# Shaping a minibinder for a LexA DNA-binding domain

The starting design, a 94-residue minibinder, rests its second and third helices against a LexA repressor DNA-binding domain-containing protein from Lederbergia galactosidilytica.

Target: MNRSNQGAFKTRNLSWRQKEIILAIKEYVEDNGYPPSYRELTNLVGLKSVSTLAGHLDRLKAKGYVSFMPGLPRTLSLNKEINVE

Starting design: DLLGADSSTPEGRRAIEEYYTENVVEPAAEAFEREILARLAASGSVSDREFILAAMRYIDAADRQIADLPRSISEVLQDRFNARADEIYDRLMQ

The predicted pose of the binder on its target:
């Protein structure tokens, strides 16, 4: 149990799209051993543009859920424990 | 203009929002809740992963029905569905 995180799915500060993005990153890393590119992640979550995805990732970074190095591929990481069964 | 309402006025936008809330958002949320209840009855549990993926199917289907609306209106409708999914999660997944 992660009380300091407020549980990603119990908080209403993330949209269901943003929760899907977190899930997709987690599963991609589990399957591949490295994080997805922005283009791969855009396609995985069914968004129309990388720009829309980047906006979501910026908001997730501001809220402390993800980290990444701008301009460097495959640097996404999940900062907070996500309780997904 | 839409449904005889003028989307350039606040009153017209509100009328369009309420029409689509009643005819797209609420029916989609109700169908989503019925699916989660059916899964709970059949399997005894629904994981957070299963909930997210099911919710996104209904969100994506609703988004297709409202794709031609002005973005300011479609964003309100998307926010309303997200709030309904939060309510359903809180009631059924706790």
């Amino acid at each position: 149990m992660n009380r300091s995180n407020q549980g990603a799915f119990k908080t209403r500060n993330l949209s269901w799209r943003q929760k899907e993005i977190i899930l997709a990153i987690k599963e991609y890393v589990e399957d591949n051993g490295y994080p997805p590119s922005y283009r791969e992640l855009t396609n995985l979550v069914g968004l129309k543009s990388v720009s829309t995805l980047a906006g979501h990732l910026d908001r997730l970074k501001a809220k402390g859920y993800v980290s990444f190095m701008p301009g460097l591929p495959r640097t996404l990481s999940l900062n907070k424990e996500i309780n997904v069964e | 203009d839409l449904l005889g309402a003028d989307s350039s006025t606040p009153e017209g936008r509100r009328a369009i929002e309420e029409y689509y809330t009643e005819n797209v958002v609420e029916p989609a949320a109700e169908a989503f809740e019925r699916e989660i209840l059916a899964r709970l009855a059949a399997s005894g549990s629904v994981s957070d992963r299963e909930f997210i993926l099911a919710a996104m199917r209904y969100i994506d289907a609703a988004d297709r029905q409202i794709a031609d609306l002005p973005r300011s209106i479609s964003e309100v409708l998307q926010d309303r569905f997200n709030a309904r999914a939060d309510e359903i999660y809180d009631r059924l997944m706790q």

The binder's Phe51, Ile52, Met56, Asn82, Ala85 and Tyr89 pack around the target's Trp16. Binder Arg49, Asp60, Asp86 and Asp90 form salt bridges with target Glu27, Arg17, Lys19 and Arg12, respectively. All structures here are computed, so every effect on binding is a prediction rather than a measurement. Each step edits the working design, the best binder so far.

## Step 1

Do tyrosine in place of Phe51, tryptophan in place of Met56 and proline in place of Asp86 tend to improve or spoil predicted binding?

They spoil it badly, leaving no reliable pose. All three original residues touch target Trp16. Larger side chains may crowd it, while proline could distort helix 3.

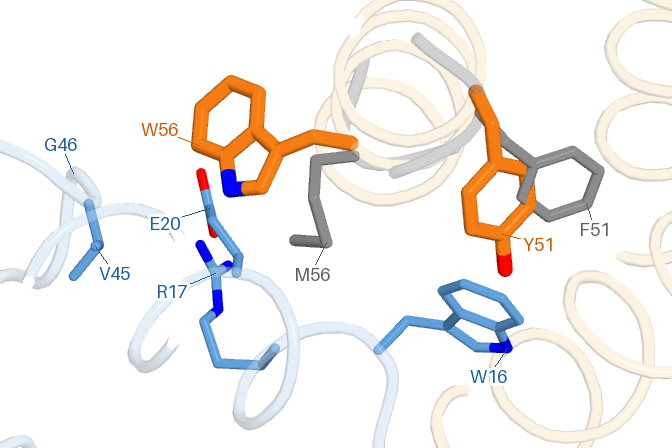
Tyr51 and Trp56 overlaid on the earlier pose near target Trp16, Arg17 and Glu20, with old side chains gray, new ones orange and target residues blue. Each close-up shows one of several predicted models, with close polar atoms joined by dashes; the discussion ignores those that don't recur across predictions.

## Step 2

Suppose the binder has lysine in place of Met56, glutamate in place of Ala61 and aspartate in place of Asn82. Would predicted binding be poorer?

No, far better, and this becomes the working design. Lys56 in helix 2 and Asp82 in helix 3 still pack on target Trp16 but add salt bridges to target Glu20 and Arg17, respectively. Position 61 has no steady contact either way.

The pose shifts: the binder's Asp48 pairs with target Lys19, and its Asp48 and Arg49 form backbone hydrogen bonds with target Val84. Packing on target Phe9 and binder Asp60's salt bridge are lost. Matching charges plausibly helps, though no edit is tested alone.

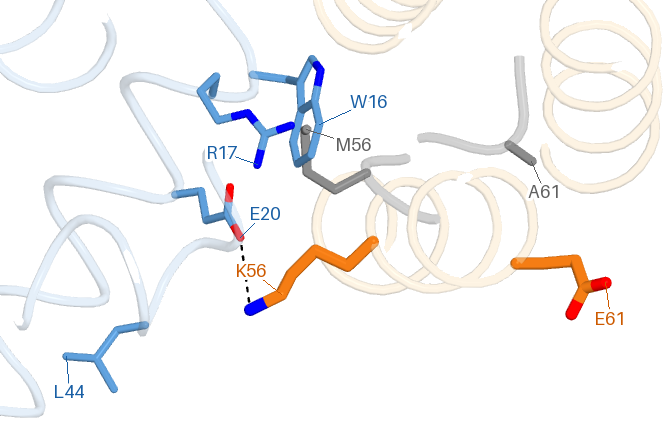
The edits to Lys56 and Glu61, with target Trp16, Arg17 and Glu20.

## Step 3

Is it true that glycine in place of Ala55, methionine in place of Lys56 and glutamate in place of Asp86 weaken predicted binding?

Yes, greatly, and no dependable pose emerges. Methionine cannot keep the salt bridge to target Glu20, and glycine removes the methyl group touching target Trp16. Glutamate's extra length may upset Asp86's hydrogen bond to that tryptophan's backbone.

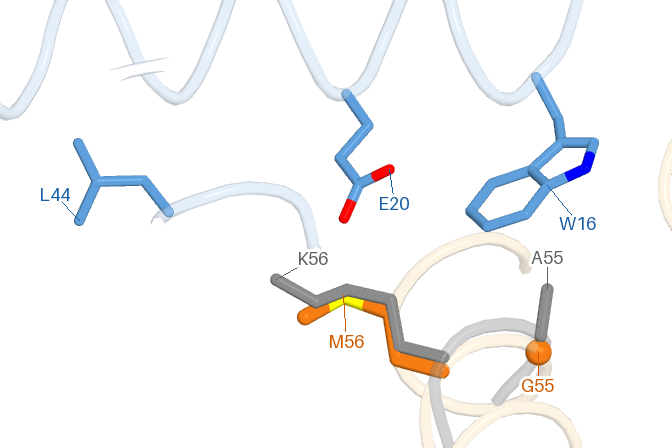
Met56 and Gly55 overlaid on the earlier pose near target Trp16 and Glu20.

## Step 4

With threonine in place of Ser74, arginine in place of Glu75 and proline in place of Asp86, is predicted binding stronger or weaker?

Much weaker, with no trustworthy placement. In helix 3, Ser74 grazes target Lys48, while Glu75 packs on it and hydrogen-bonds to target Ser49 and Thr52. Arginine could repel that lysine, although proline alone might explain the loss.

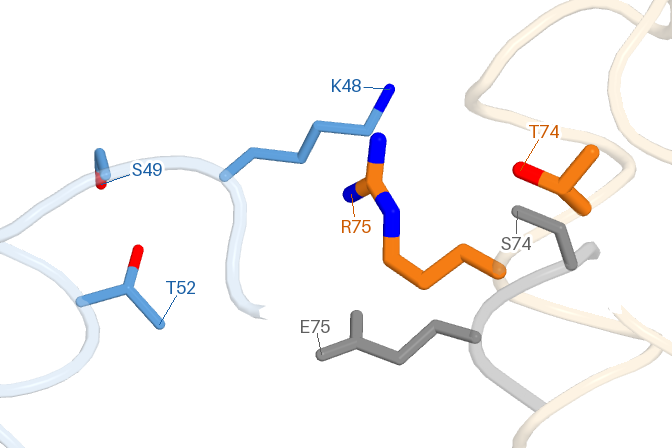
The edits to Arg75 and Thr74, with target Lys48, Ser49 and Thr52.

## Step 5

Are threonine in place of Ile66 and alanine in place of Ser74 likely to strengthen binding?

Yes, a gain is predicted, and both join the working design. Position 66 in helix 2 has no steady contact, position 74 still just brushes target Lys48, and binder Gln78 stops packing on target Leu47. The contacts do not explain the gain, though alanine generally favors helices.

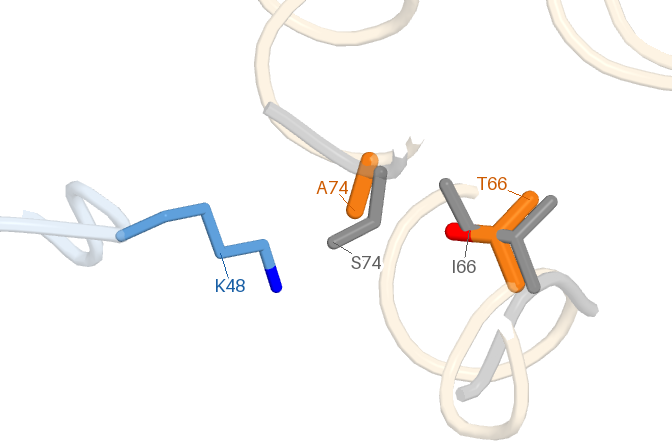
The edits to Ala74 and Thr66, with target Lys48.

## Step 6

Do isoleucine in place of Glu17, arginine in place of Lys56 and serine in place of Ile59 improve or spoil predicted binding?

They improve it, and all three carry forward. Arg56 keeps the salt bridge to target Glu20, packs on target Trp16 and Val45, and hydrogen-bonds to target Leu44's backbone. These contacts may offset its closeness to the target's positive Arg17.

Where Ile59 only grazes the target, Ser59 packs on Trp16 and hydrogen-bonds to Arg17. Binder Phe81 also gains contact with that tryptophan. Binder position 17, in helix 1, has no steady contact before or after.

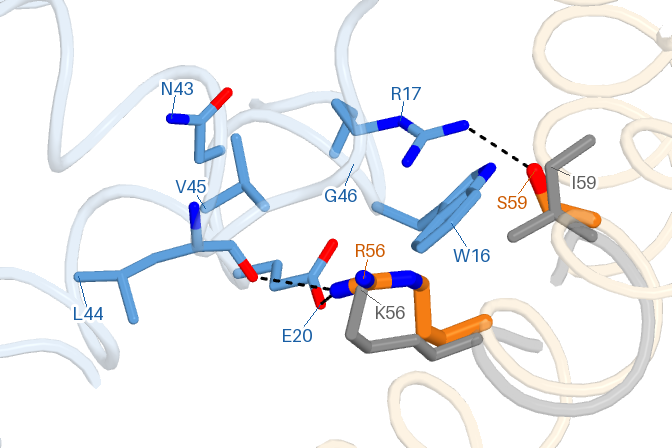
The edits to Arg56 and Ser59, with target Trp16, Arg17, Glu20, Leu44 and Val45.

## Step 7

Suppose helix 3 carries tyrosine in place of Gln78, glutamine in place of Asp82 and tyrosine in place of Asp86. Would predicted binding suffer?

Yes, severely, and the pose becomes uncertain. Glutamine lacks Asp82's charge for pairing with target Arg17. The tyrosines may be too bulky where Gln78 and Asp86 hydrogen-bond to the backbones of target Gly46 and Trp16.

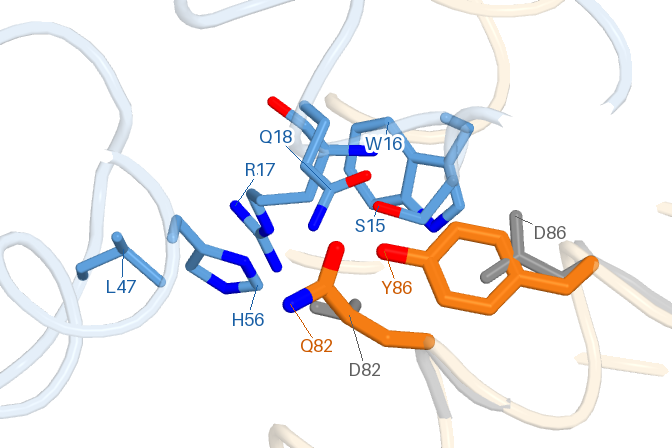
Tyr86 and Gln82 overlaid on the earlier pose near target Ser15, Trp16 and Arg17.

## Step 8

Is a colleague right to expect poorer binding with glutamate in place of Ile52 and phenylalanine in place of Asp86?

Yes, far poorer binding is predicted, without a settled pose. Ile52 in helix 2 packs on target Lys19 and Glu20, and the latter could repel a glutamate. Phenylalanine's ring cannot supply Asp86's hydrogen bond.

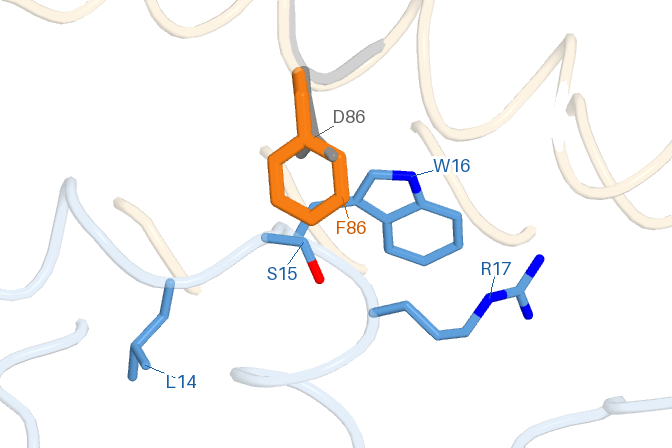
Phe86 overlaid on the earlier pose near target Ser15, Trp16 and Arg17.

## Step 9

Do glycine in place of Arg56 and lysine in place of Gln78 make a stronger or weaker predicted binder?

A much weaker one. Gly56 trades arginine's contacts for a backbone hydrogen bond to target Arg17. Lys78 loses steady contact, perhaps repelled by target Lys48. The pose shifts, and binder Asp48 loses its bonds to target Lys19 and Val84.

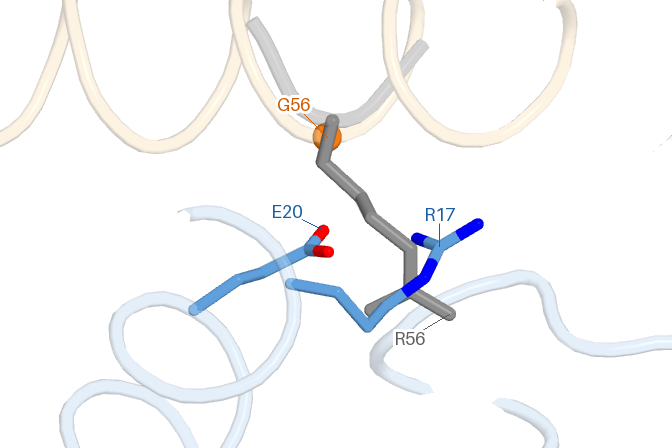
The edit to Gly56 near target Arg17 and Glu20, with the old binder overlaid on the new pose.

## Step 10

Are aspartate in place of Gln78 and threonine in place of Phe81 likely to strengthen binding?

No, a large loss is predicted. Asp78 gains a salt bridge to target Lys48 but lacks glutamine's hydrogen bond to target Gly46. Thr81 loses phenylalanine's contact with target Trp16, and binder Arg56 leaves that ring too. The new charge pair apparently cannot compensate.

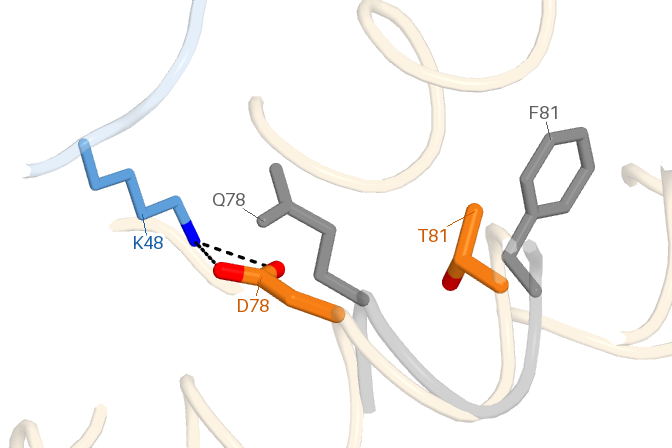
The edits to Asp78 and Thr81 near target Lys48, with the old binder overlaid on the new pose.

## Step 11

Do valine in place of Arg56, valine in place of Arg71 and tyrosine in place of Asp82 help or harm predicted binding?

They harm it greatly. Val56 and Tyr82 still pack on target Trp16, but their predecessors' salt bridges to target Glu20 and Arg17 vanish. Val71 in helix 3 loses a glancing contact with target Lys48, and the pose shifts. Packing seems a poor substitute for those charge pairs.

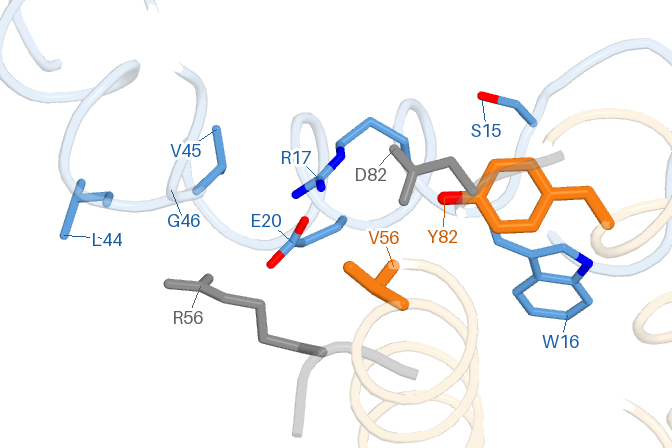
The edits to Val56 and Tyr82, with target Ser15, Trp16, Arg17 and Glu20.

## Step 12

Suppose there is leucine in place of Ala55 and threonine in place of Asp86. Would the binder be predicted to do worse?

Yes, much worse, with no convincing pose. Leucine may overfill alanine's space against target Trp16, and threonine may not reproduce aspartate's hydrogen bond to that residue's backbone.

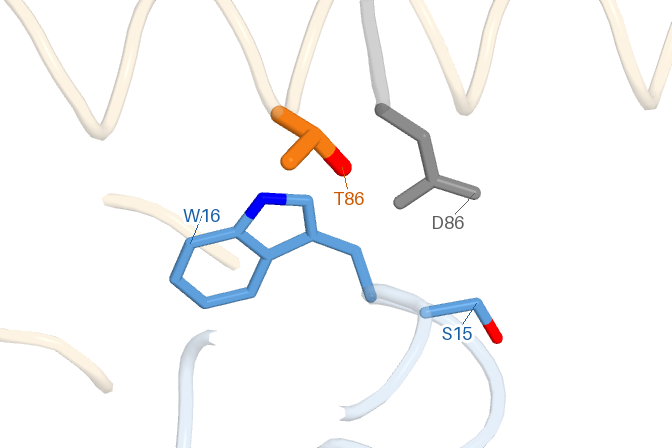
The edit to Thr86, with target Ser15 and Trp16.

## Step 13

Is it true that glutamine in place of Phe51 and isoleucine in place of Ala74 lower predicted affinity?

Yes, they do. Gln51 still touches target Trp16 and adds a hydrogen bond to target Lys19, while Ile74, like alanine, contacts target Lys48. However, binder Ala85 leaves the tryptophan and binder Arg49 loses its salt bridge to target Glu85. An aromatic ring may suit position 51 better.

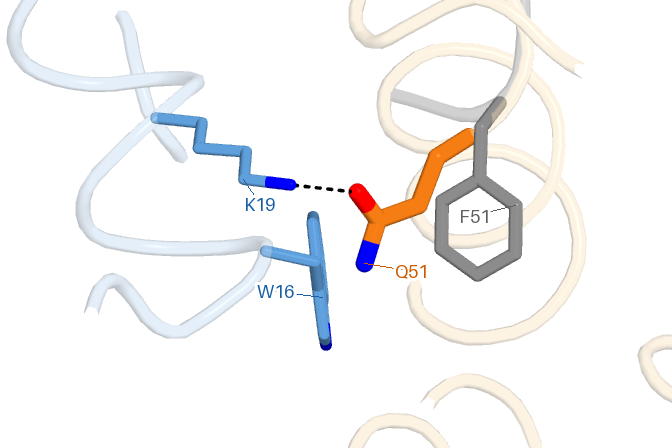
The edit to Gln51, with target Trp16 and Lys19.

## Step 14

Is predicted binding stronger or weaker with arginine in place of Phe51, glutamate in place of Ser59 and glutamine in place of Arg71?

Far weaker. Glu59 turns serine's hydrogen bond with target Arg17 into a salt bridge, and Gln71 hydrogen-bonds to target Lys48's backbone. But Arg51 brings positive charge near target Lys19, and the backbone bonds to target Val84 disappear. These costs may outweigh the gains.

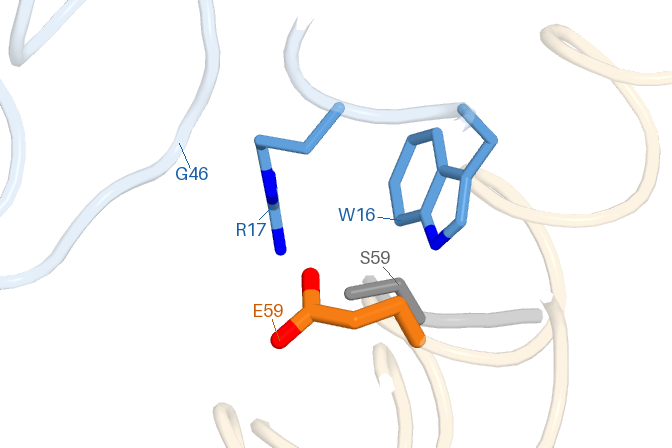
The edit to Glu59, with target Trp16, Arg17 and Gly46.

## Step 15

Are glutamine in place of Arg56 and valine in place of Glu75 likely to strengthen binding?

No, the predicted effect is about neutral, so the working design stays. Gln56 packs on target Trp16 and hydrogen-bonds to target Glu20, suggesting that a long polar side chain can stand in for a charged one. Val75 still packs on target Lys48 but loses glutamate's hydrogen bonds to target Ser49 and Thr52.

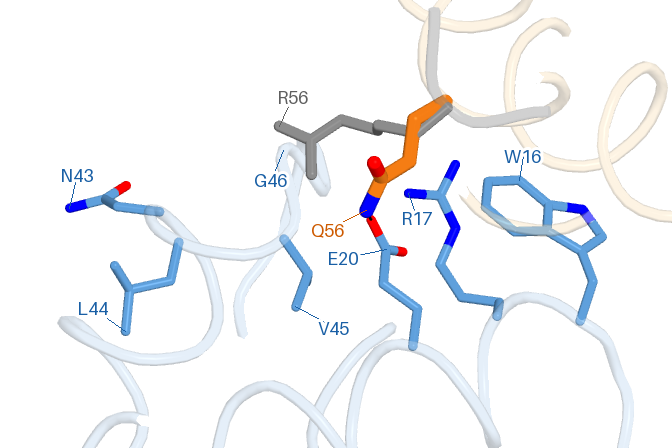
The edit to Gln56, with target Trp16, Arg17 and Glu20.

## Step 16

Do asparagine in place of Arg56 and glutamate in place of Tyr89 improve or spoil predicted binding?

They spoil it considerably. The shorter Asn56 hydrogen-bonds to target Glu20 but lacks arginine's contacts with target Leu44 and Val45. Glu89 in helix 3 touches target Trp16 but loses tyrosine's hydrogen bond to target Lys19. Either edit could be responsible.

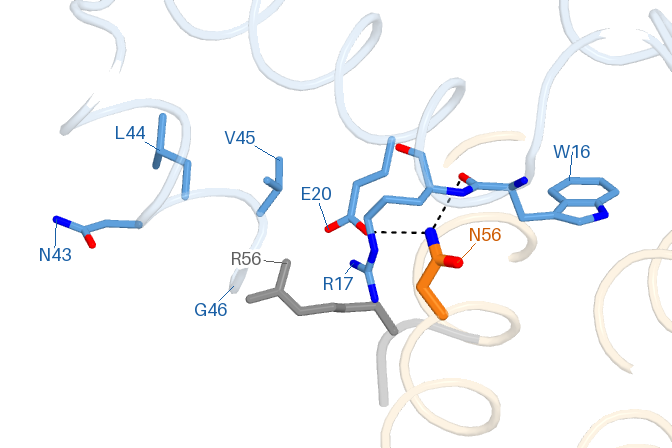
The edit to Asn56, with target Trp16, Arg17, Glu20, Leu44 and Val45.

## What this target wants

The best design comes from step 6 and is predicted to bind far better than the start. It carries Ile17, Arg56, Ser59, Glu61, Thr66, Ala74 and Asp82.

Final design: DLLGADSSTPEGRRAIIEYYTENVVEPAAEAFEREILARLAASGSVSDREFILAARRYSDEADRQTADLPRSIAEVLQDRFDARADEIYDRLMQ

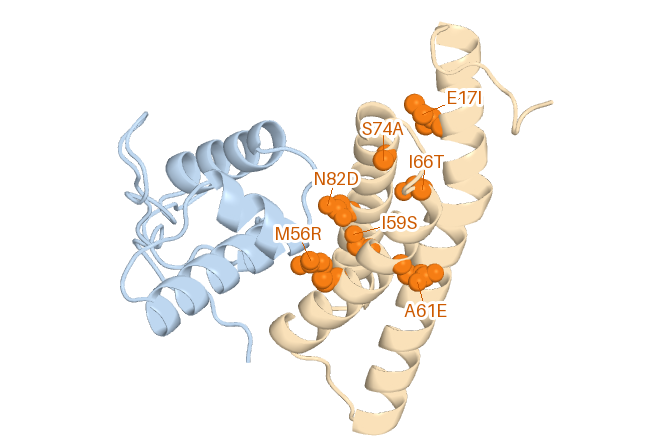
The final complex, target pale blue and binder pale orange, with side chains that differ from the start as orange spheres.

The predictions favor surrounding target Trp16 with the binder's aromatic Phe51 and Phe81 and small Ala55, Ser59 and Ala85, with hydrophobic Ile52 alongside. Binder position 56 suits a long, positive or polar side chain facing target Glu20, and position 82 an aspartate facing target Arg17.

They also favor keeping the binder's Asp48 and Arg49 against target Val84, its Tyr89 near target Lys19, and its Gln78 and Asp86 bonded to the target's backbone. Every variant replacing Asp86 loses a reliable pose, though each carries other edits.

Since edits always come in groups, single-position preferences remain inferences. The predictions argue against proline in helix 3, short or purely hydrophobic side chains at binder position 56, new positive charges near target Lys19 or Lys48, and giving up packing on target Trp16 to gain a salt bridge.